Interviewer: What is the target?

Designer: The sulfur carrier subunit of molybdopterin synthase from Hyphomicrobiales, a small protein involved in making the molybdenum cofactor.

Interviewer: The target sequence is: MKIKYFAWVAEIIDKREEEIKVPEHVTDVKTLINFLCTMGGSYEAAFANRKQIKFAINQKISRSDSKITNNDEVAFFPPMTGG

The starting design, a helical minibinder, is: SPEEEERRRVVREAVRQFRQVDRRYRAYRASGGSRRARRAFLDDLQILAFMLNGLREEVRRLFYEAIRLKYGEGAEEAYRIVFRKLAEQ

Backbone model:
Amino acid sequence: MKIKYFAWVAEIIDKREEEIKVPEHVTDVKTLINFLCTMGGSYEAAFANRKQIKFAINQKISRSDSKITNNDEVAFFPPMTGG
Amino acid sequence: SPEEEERRRVVREAVRQFRQVDRRYRAYRASGGSRRARRAFLDDLQILAFMLNGLREEVRRLFYEAIRLKYGEGAEEAYRIVFRKLAEQ
């Protein structure tokens, strides 16, 4: 799975992209965020208010219950309400 | 309907994102080409692209109409040109 980070999300995680193989239980964005948060404190900080984080699956804005696989590309970025 | 409400919500979000892209572009120009300001502009431009990619063609036209009505034809055209130039680099 290729993961991309934008704006302050990338700054907190200190990465713009990475490629990882996720466990079988990671099947949507919610479970992906839970898994990423086990990988280190920077992920926990970036996703501390996960309801505000937006995401795209394969270049398109998507809902949190959308299914994902290890062959997908997922992007995380902040909401527009942060002026 | 829930679907119509979702479409209106997505268009409103894209218009707000366009305003953010405009602010970043202006900050980038004012900075004299700062690397940090350029990165912020490009990130927000890519986020706008994600939003537009998720729109059906009919809904995308509503977005362009909203931009034209709110900011004039020059603003829409300017950002189409900037987006095209960034895709070339």

Where does it sit?

Designer: Its second helix lies across the target's strand residues F6, A56, A75 and F77, reaching loop residues A7, R16, Q59 and K60. Its first helix meets the target's M80. Every structure and binding outcome here is computed rather than measured.

Interviewer: Take R16→L + R39→Q. The binder's R16, in helix 1, grazes target M80, while its R39, in helix 2, rests against the target's own R16. Suppose both replacements were present. Would this become a poorer binder?

Designer: No, it is predicted to be a better one, and this variant becomes the running best. L16 settles against M80, and Q39 still touches target R16 without the like charge. A nonpolar partner for methionine and less repulsion could both help, but the credit cannot be divided.

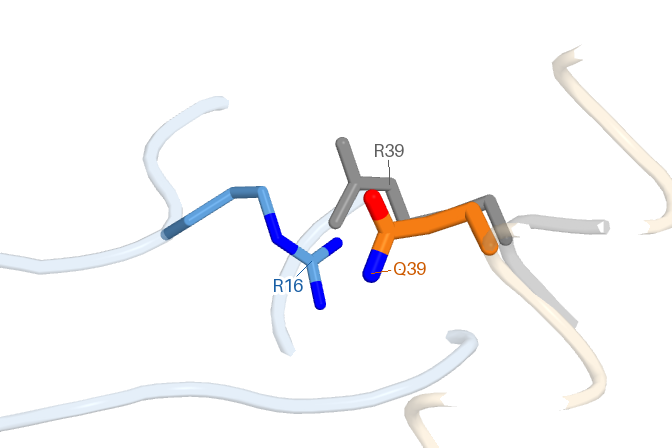
R39→Q beside target R16, with the old side chain gray, the new one orange and the target's residues blue. In every panel, a dashed line is a polar contact in that particular model; the text follows the consensus of the predictions, so the two can differ.

Interviewer: The binder's N53, in helix 2, hydrogen bonds to the backbone of target Q59. Up, down or flat: how does N53→S affect binding?

Designer: Down, in the prediction, so N53 stays. Serine touches target K60 and bonds to the I61 backbone instead, while the binder's F50 and M51 lose contact with I61. The shorter side chain seems to make a poor trade of backbone partners.

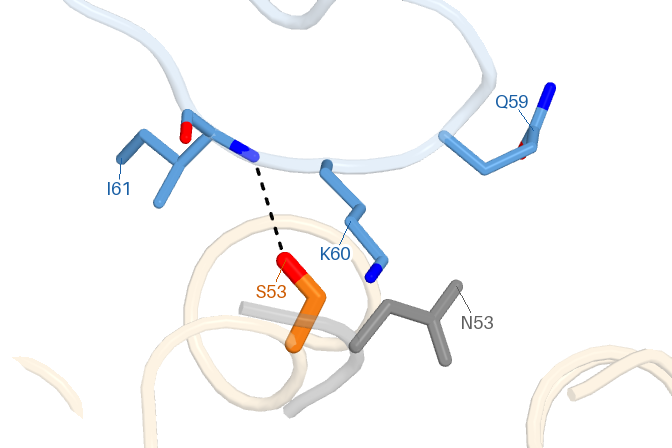
N53→S with target Q59, K60 and I61.

Interviewer: V11, in the binder's first helix, has no steady contact with the target. Were the binder to carry V11→A, how would it fare against the running best?

Designer: Likely better, by the prediction, and A11 is carried forward. It makes no contact either, but the binder's V10 now meets target I61 and N53 meets K60, while F50 loses its touch on I61. Any benefit is presumably indirect, perhaps through alanine's preference for helices or a shift in how they sit together.

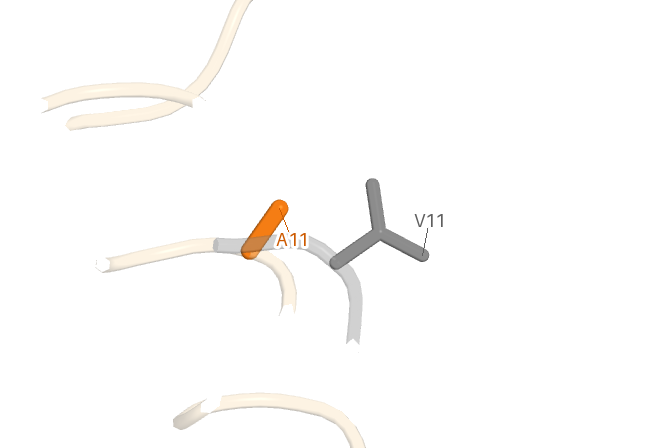
V11→A, with no target residue close enough to draw.

Interviewer: The binder's Q17 lies against target M80. Its D43, in helix 2, touches target F6, hydrogen bonds to the A7 backbone and forms a salt bridge with R16. Verdict on Q17→F + D43→V?

Designer: Predicted to be severely detrimental, and both are dropped. The variant cannot be placed on the target with confidence. Valine can make neither of the aspartate's polar interactions, which is a plausible cause, though the bulky F17 may contribute.

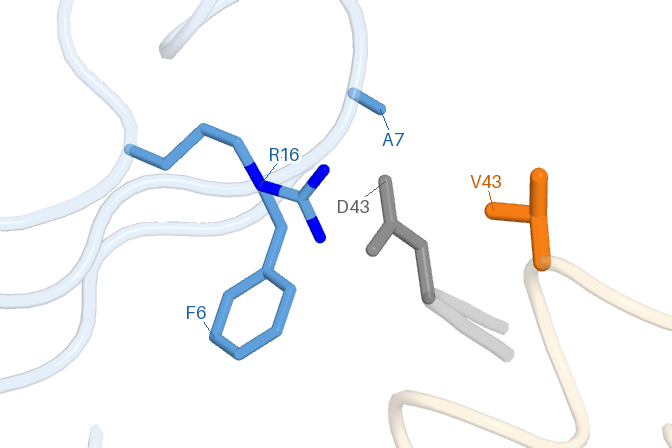
D43→V with target F6, A7 and R16.

Interviewer: In helix 2, Q46 contacts target F6 and A49 just brushes target Q59. What does Q46→Y + A49→T do to affinity?

Designer: It raises the predicted affinity, giving a new running best. Y46 keeps the F6 contact and adds a hydrogen bond to target K4, and the binder's I47 now reaches F6 too. T49 still only brushes Q59. Tyrosine offers a ring for the phenylalanine and a hydroxyl for the lysine, so it looks the likelier contributor, though this pair cannot establish that.

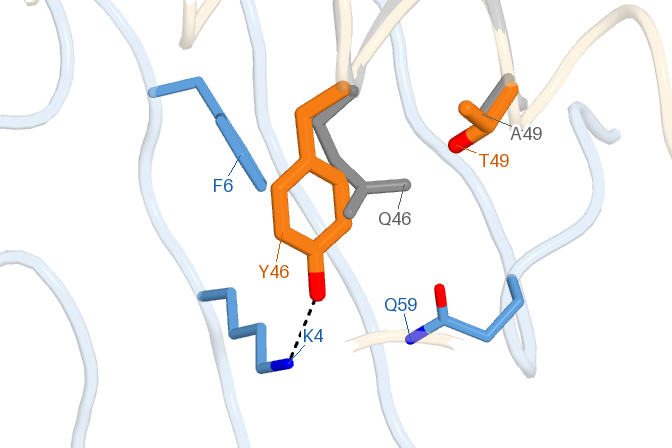
Q46→Y + A49→T with target K4, F6 and Q59.

Interviewer: The binder's R9 sits near the like-charged target R63, and Y46 engages K4 and F6. Suppose R9→H + Y46→L were present. Would binding be poorer?

Designer: Yes, it is modelled as poorer, so the running best stands. H9 makes no steady contact, and L46 keeps F6 but cannot hydrogen bond to K4. The binder also loses the bond from D43 to the A7 backbone and a salt bridge from R36 to target E11. These polar losses may outweigh any relief of repulsion.

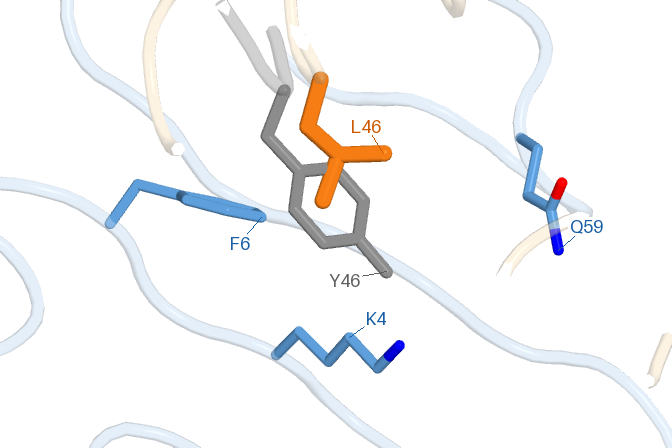
Y46→L with target K4, F6 and Q59.

Interviewer: Now D43→E + L86→K. D43 holds target F6, A7 and R16, while L86, in helix 4, has no lasting target contact. Up, down or flat?

Designer: Sharply down in the prediction, and neither is kept. E43 makes the same contacts as aspartate and K86 makes none, so the contacts do not explain it. The longer acid might fit with strain, or lysine might disturb the binder's own fold.

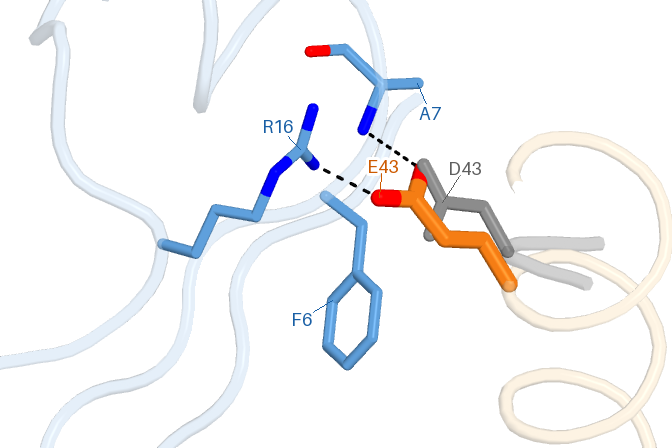
D43→E with target F6, A7 and R16.

Interviewer: N53 bonds to the target's Q59 backbone, and the neighboring G54 scarcely reaches target K60. How would a binder carrying N53→E + G54→N fare?

Designer: It is expected to do worse than the running best, which stays. E53 lies against K60 but gives up the Q59 bond, while N54 touches K60 and bonds to the I61 backbone. The binder's E6 also loses a salt bridge with target R63. As with serine, the missing Q59 bond is a suspect, although N54 may share the blame.

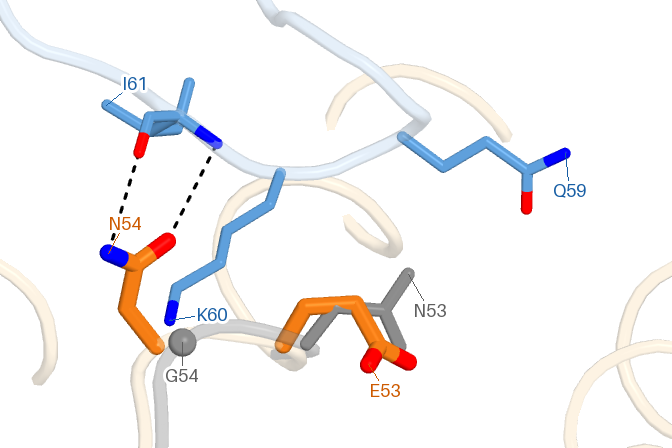
N53→E + G54→N with target Q59, K60 and I61.

Interviewer: In helix 1, V10 rests on target I61 and R23 makes only glancing contact with target G82. Verdict on V10→R + R23→K?

Designer: Strongly detrimental, as computed, and it is set aside. Neither new residue holds a steady contact. The E6 salt bridge goes, as does a backbone hydrogen bond between the binder's F50 and target I61. A long, charged arginine is probably a poor substitute for valine against isoleucine, but it is not tried alone.

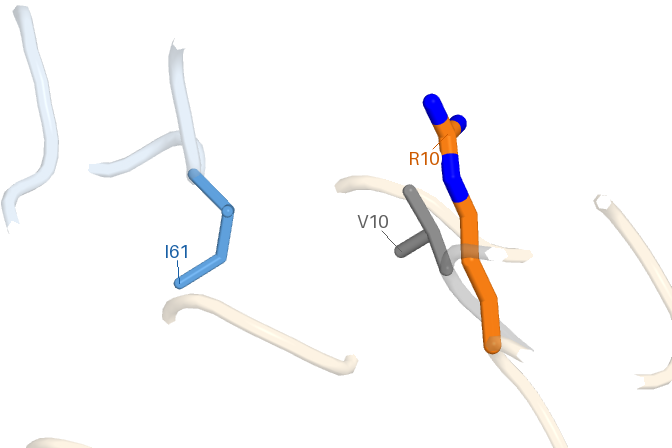
V10→R with target I61.

Interviewer: The binder's Q20 skims target M80, T81 and G82. Its F50, in helix 2, nestles among target F6, A56, Q59, A75 and F77, and has that backbone bond to I61. What does Q20→T + F50→L do to affinity?

Designer: It greatly lowers the predicted affinity, and both are discarded. No reliable binding position emerges. Shrinking a ring with so many neighbors seems more serious than altering a marginal glutamine, though this variant cannot separate them.

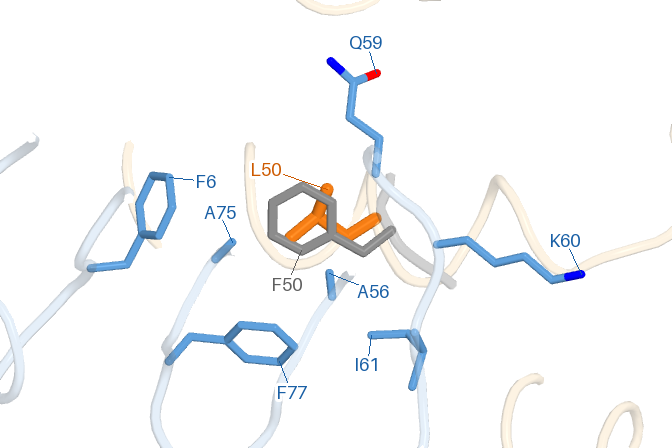
F50→L with target F6, A56, Q59, K60, I61, A75 and F77.

Interviewer: Suppose D43→R alone were present, replacing the acid that contacts target F6, A7 and R16. Would this be a poorer binder?

Designer: Yes, a far poorer one by prediction, so D43 remains. R43 still touches F6 but loses the A7 bond and the R16 salt bridge. The binder's R36 also parts from target E11, and a new contact between M51 and target F77 does not compensate. Arginine brings a positive charge toward a target arginine, which probably adds to the cost.

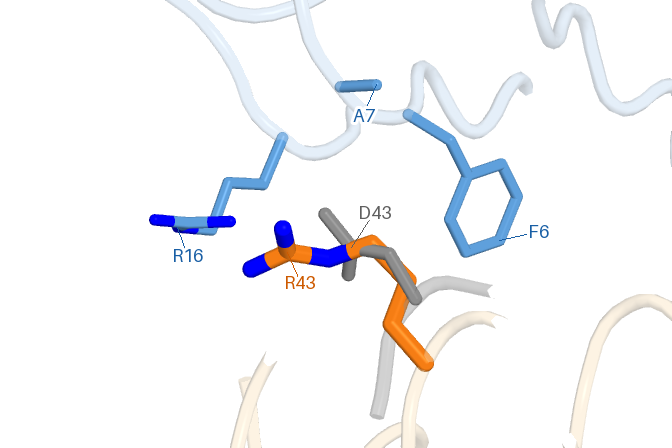
D43→R with target F6, A7 and R16.

Interviewer: The binder's E6, early in helix 1, pairs with target R63, and R23 grazes G82. Up, down or flat for E6→Q + R23→H?

Designer: Flat, in the prediction, and the running best is unchanged. Neither new residue keeps a steady contact. The salt bridge appears dispensable, perhaps because water competes well for charges near the end of a helix.

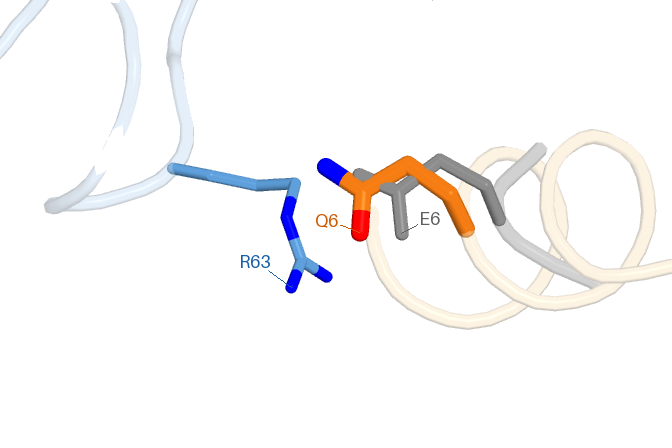
E6→Q with target R63.

Interviewer: Consider F50→N + L86→K, changing the ring seated among target F6, A56, Q59, A75 and F77, and the leucine that has no steady target partner. How would the binder fare?

Designer: Far worse than the running best, the prediction says, so neither is adopted. The model finds no convincing way to seat it. A small polar amide is presumably ill suited to that largely nonpolar pocket, though K86 again clouds the attribution.

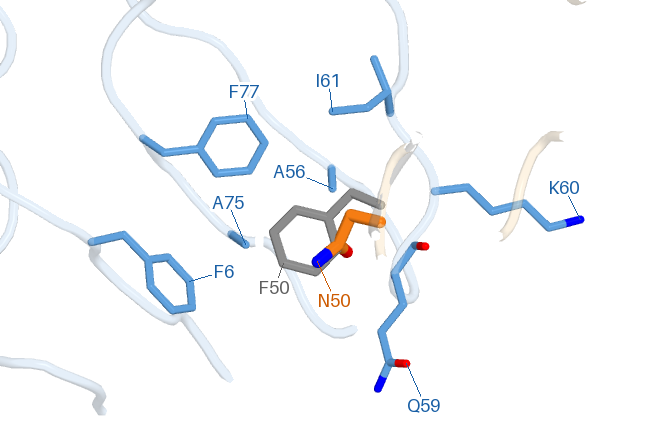
F50→N with target F6, A56, Q59, K60, I61, A75 and F77.

Interviewer: And the verdict on F50→L by itself, in that same pocket?

Designer: Predicted to be very detrimental, so phenylalanine stays. L50 touches target A56, Q59, I61 and F77, but loses F6, A75 and the backbone bond to I61. The binder's I47 also leaves F6, and the E6 and R36 salt bridges break. This isolates position 50 and suggests that being hydrophobic is not enough: the pocket seems to need the ring's size and flat shape.

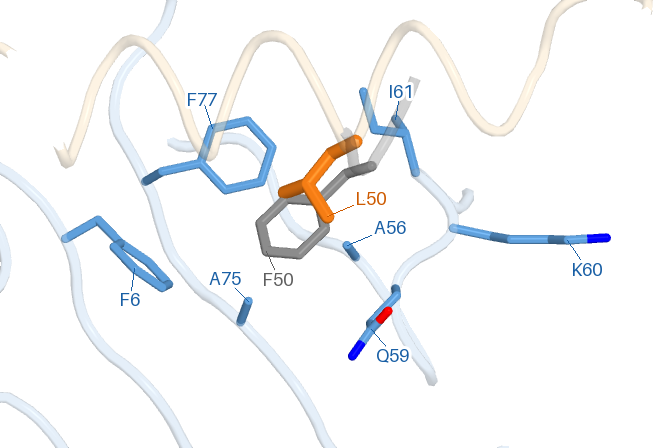
F50→L with target F6, A56, Q59, K60, I61, A75 and F77.

Interviewer: E6 has its salt bridge with target R63. What does E6→T do to affinity?

Designer: Nothing meaningful; predicted affinity holds steady, and E6 is retained. T6 has no steady contact, and the binder's R9 no longer sits close to R63. Losing an attraction and a repulsion together could even out, but glutamine is tolerated here too, so the bridge probably contributes little.

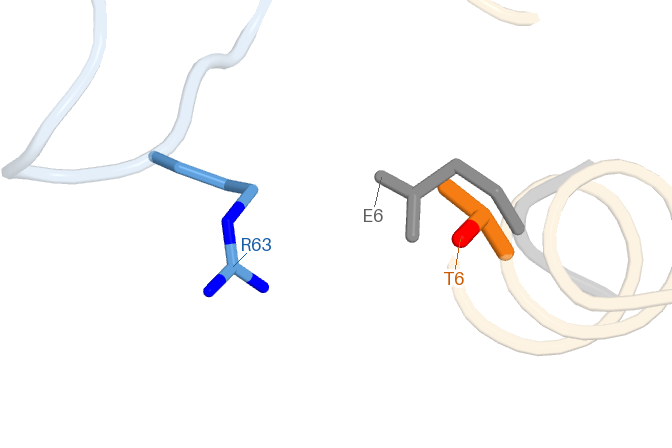
E6→T with target R63.

Interviewer: Suppose N53→H were present, in place of the amide that bonds to the target's Q59 backbone. Would the binder be poorer?

Designer: Yes, poorer as modelled, and N53 is kept. Histidine lies against Q59 and K60 without making that bond. The binder's R9 moves away from R63, and R36 loses its bridge to E11. Serine, glutamate and histidine all forfeit the Q59 bond, which suggests asparagine has the length and geometry for it.

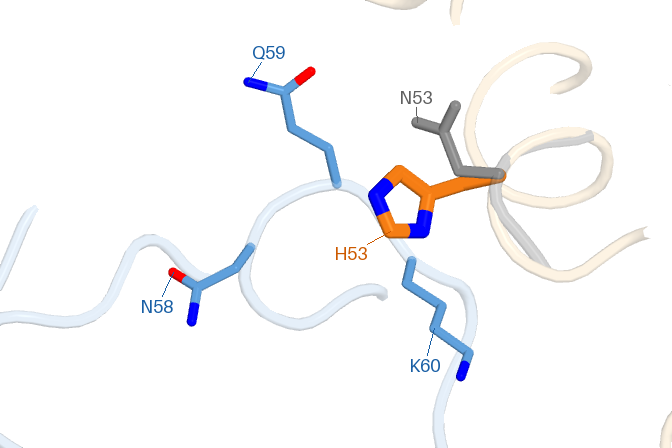
N53→H with target N58, Q59 and K60.

Interviewer: D43→S puts a small hydroxyl side chain where aspartate meets target F6, A7 and R16. Up, down or flat?

Designer: Far down, in the prediction, so it is not carried forward. Serine hardly reaches F6 and makes neither polar interaction, and the E6 and R36 salt bridges vanish too. Polarity alone seems insufficient. Since the glutamate variant also suffers, the position may need both aspartate's charge and its exact reach.

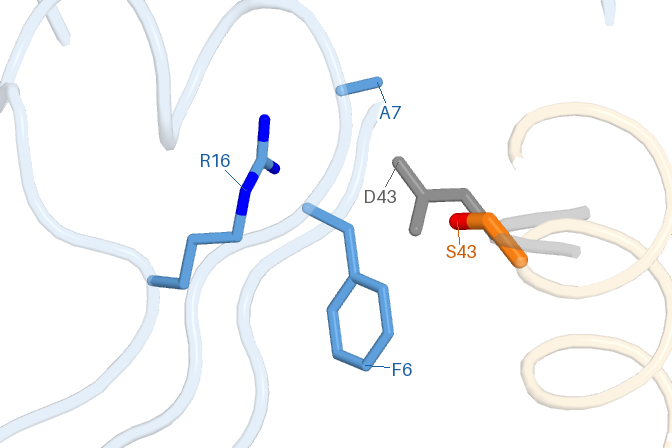
D43→S with target F6, A7 and R16.

Interviewer: G54, in helix 2, only skirts target K60. Were the binder to carry G54→V, how would it fare?

Designer: It is predicted to do better, and becomes the running best. Valine fits against target K60 and I61, probably covering nonpolar surface that glycine leaves open. Asparagine also reaches those residues from here, but it is polar and comes with the loss of N53, so the comparison is imperfect.

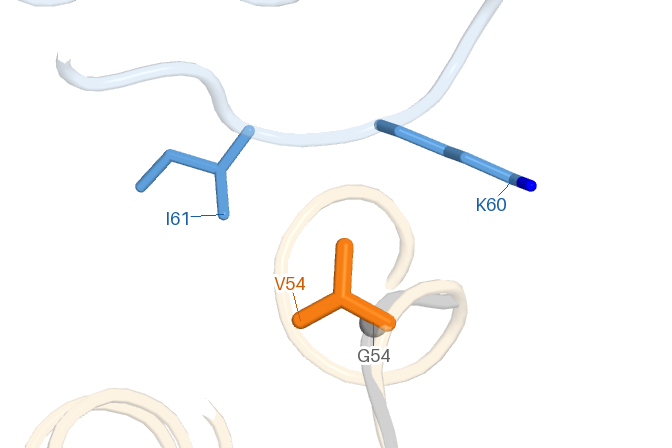
G54→V with target K60 and I61.

Interviewer: Which design is best overall?

Designer: That one, carrying V11→A + R16→L + R39→Q + Q46→Y + A49→T + G54→V. It is predicted to bind far better than the start, with a confidently modelled interface.

Its sequence is: SPEEEERRRVAREAVLQFRQVDRRYRAYRASGGSRRARQAFLDDLYILTFMLNVLREEVRRLFYEAIRLKYGEGAEEAYRIVFRKLAEQ

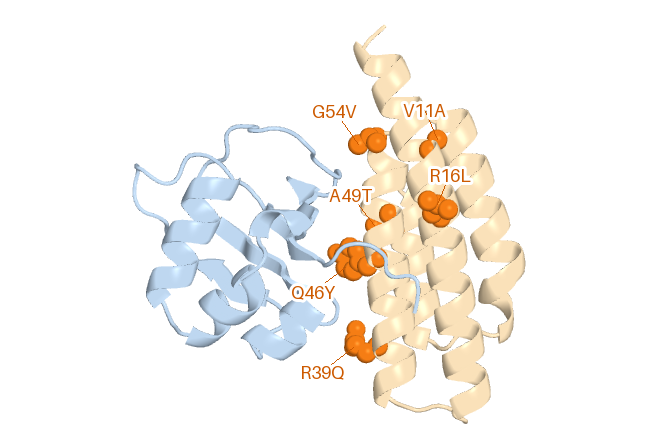
The whole final complex, with the target pale blue, the binder pale orange and the side chains that differ from the start as orange spheres.

Interviewer: What does this target want from a binder?

Designer: The predictions favor an interface carried by helix 2. They want phenylalanine at binder position 50, filling the pocket around target F6, A56, A75 and F77; aspartate at 43, for the A7 backbone and R16; and asparagine at 53, for the Q59 backbone. Valine at 54 covers K60 and I61, and alanine at 11 seems to help indirectly.

On evidence from paired replacements, they also favor tyrosine at 46 for target K4 and F6, nonpolar residues at 10 and 16 for I61 and M80, and a neutral residue at 39. The salt bridge from position 6 appears optional. They disfavor a smaller or polar side chain at 50, trading away the hydrogen bond from 53, and removing or reversing the charge at 43, where it faces the target's R16.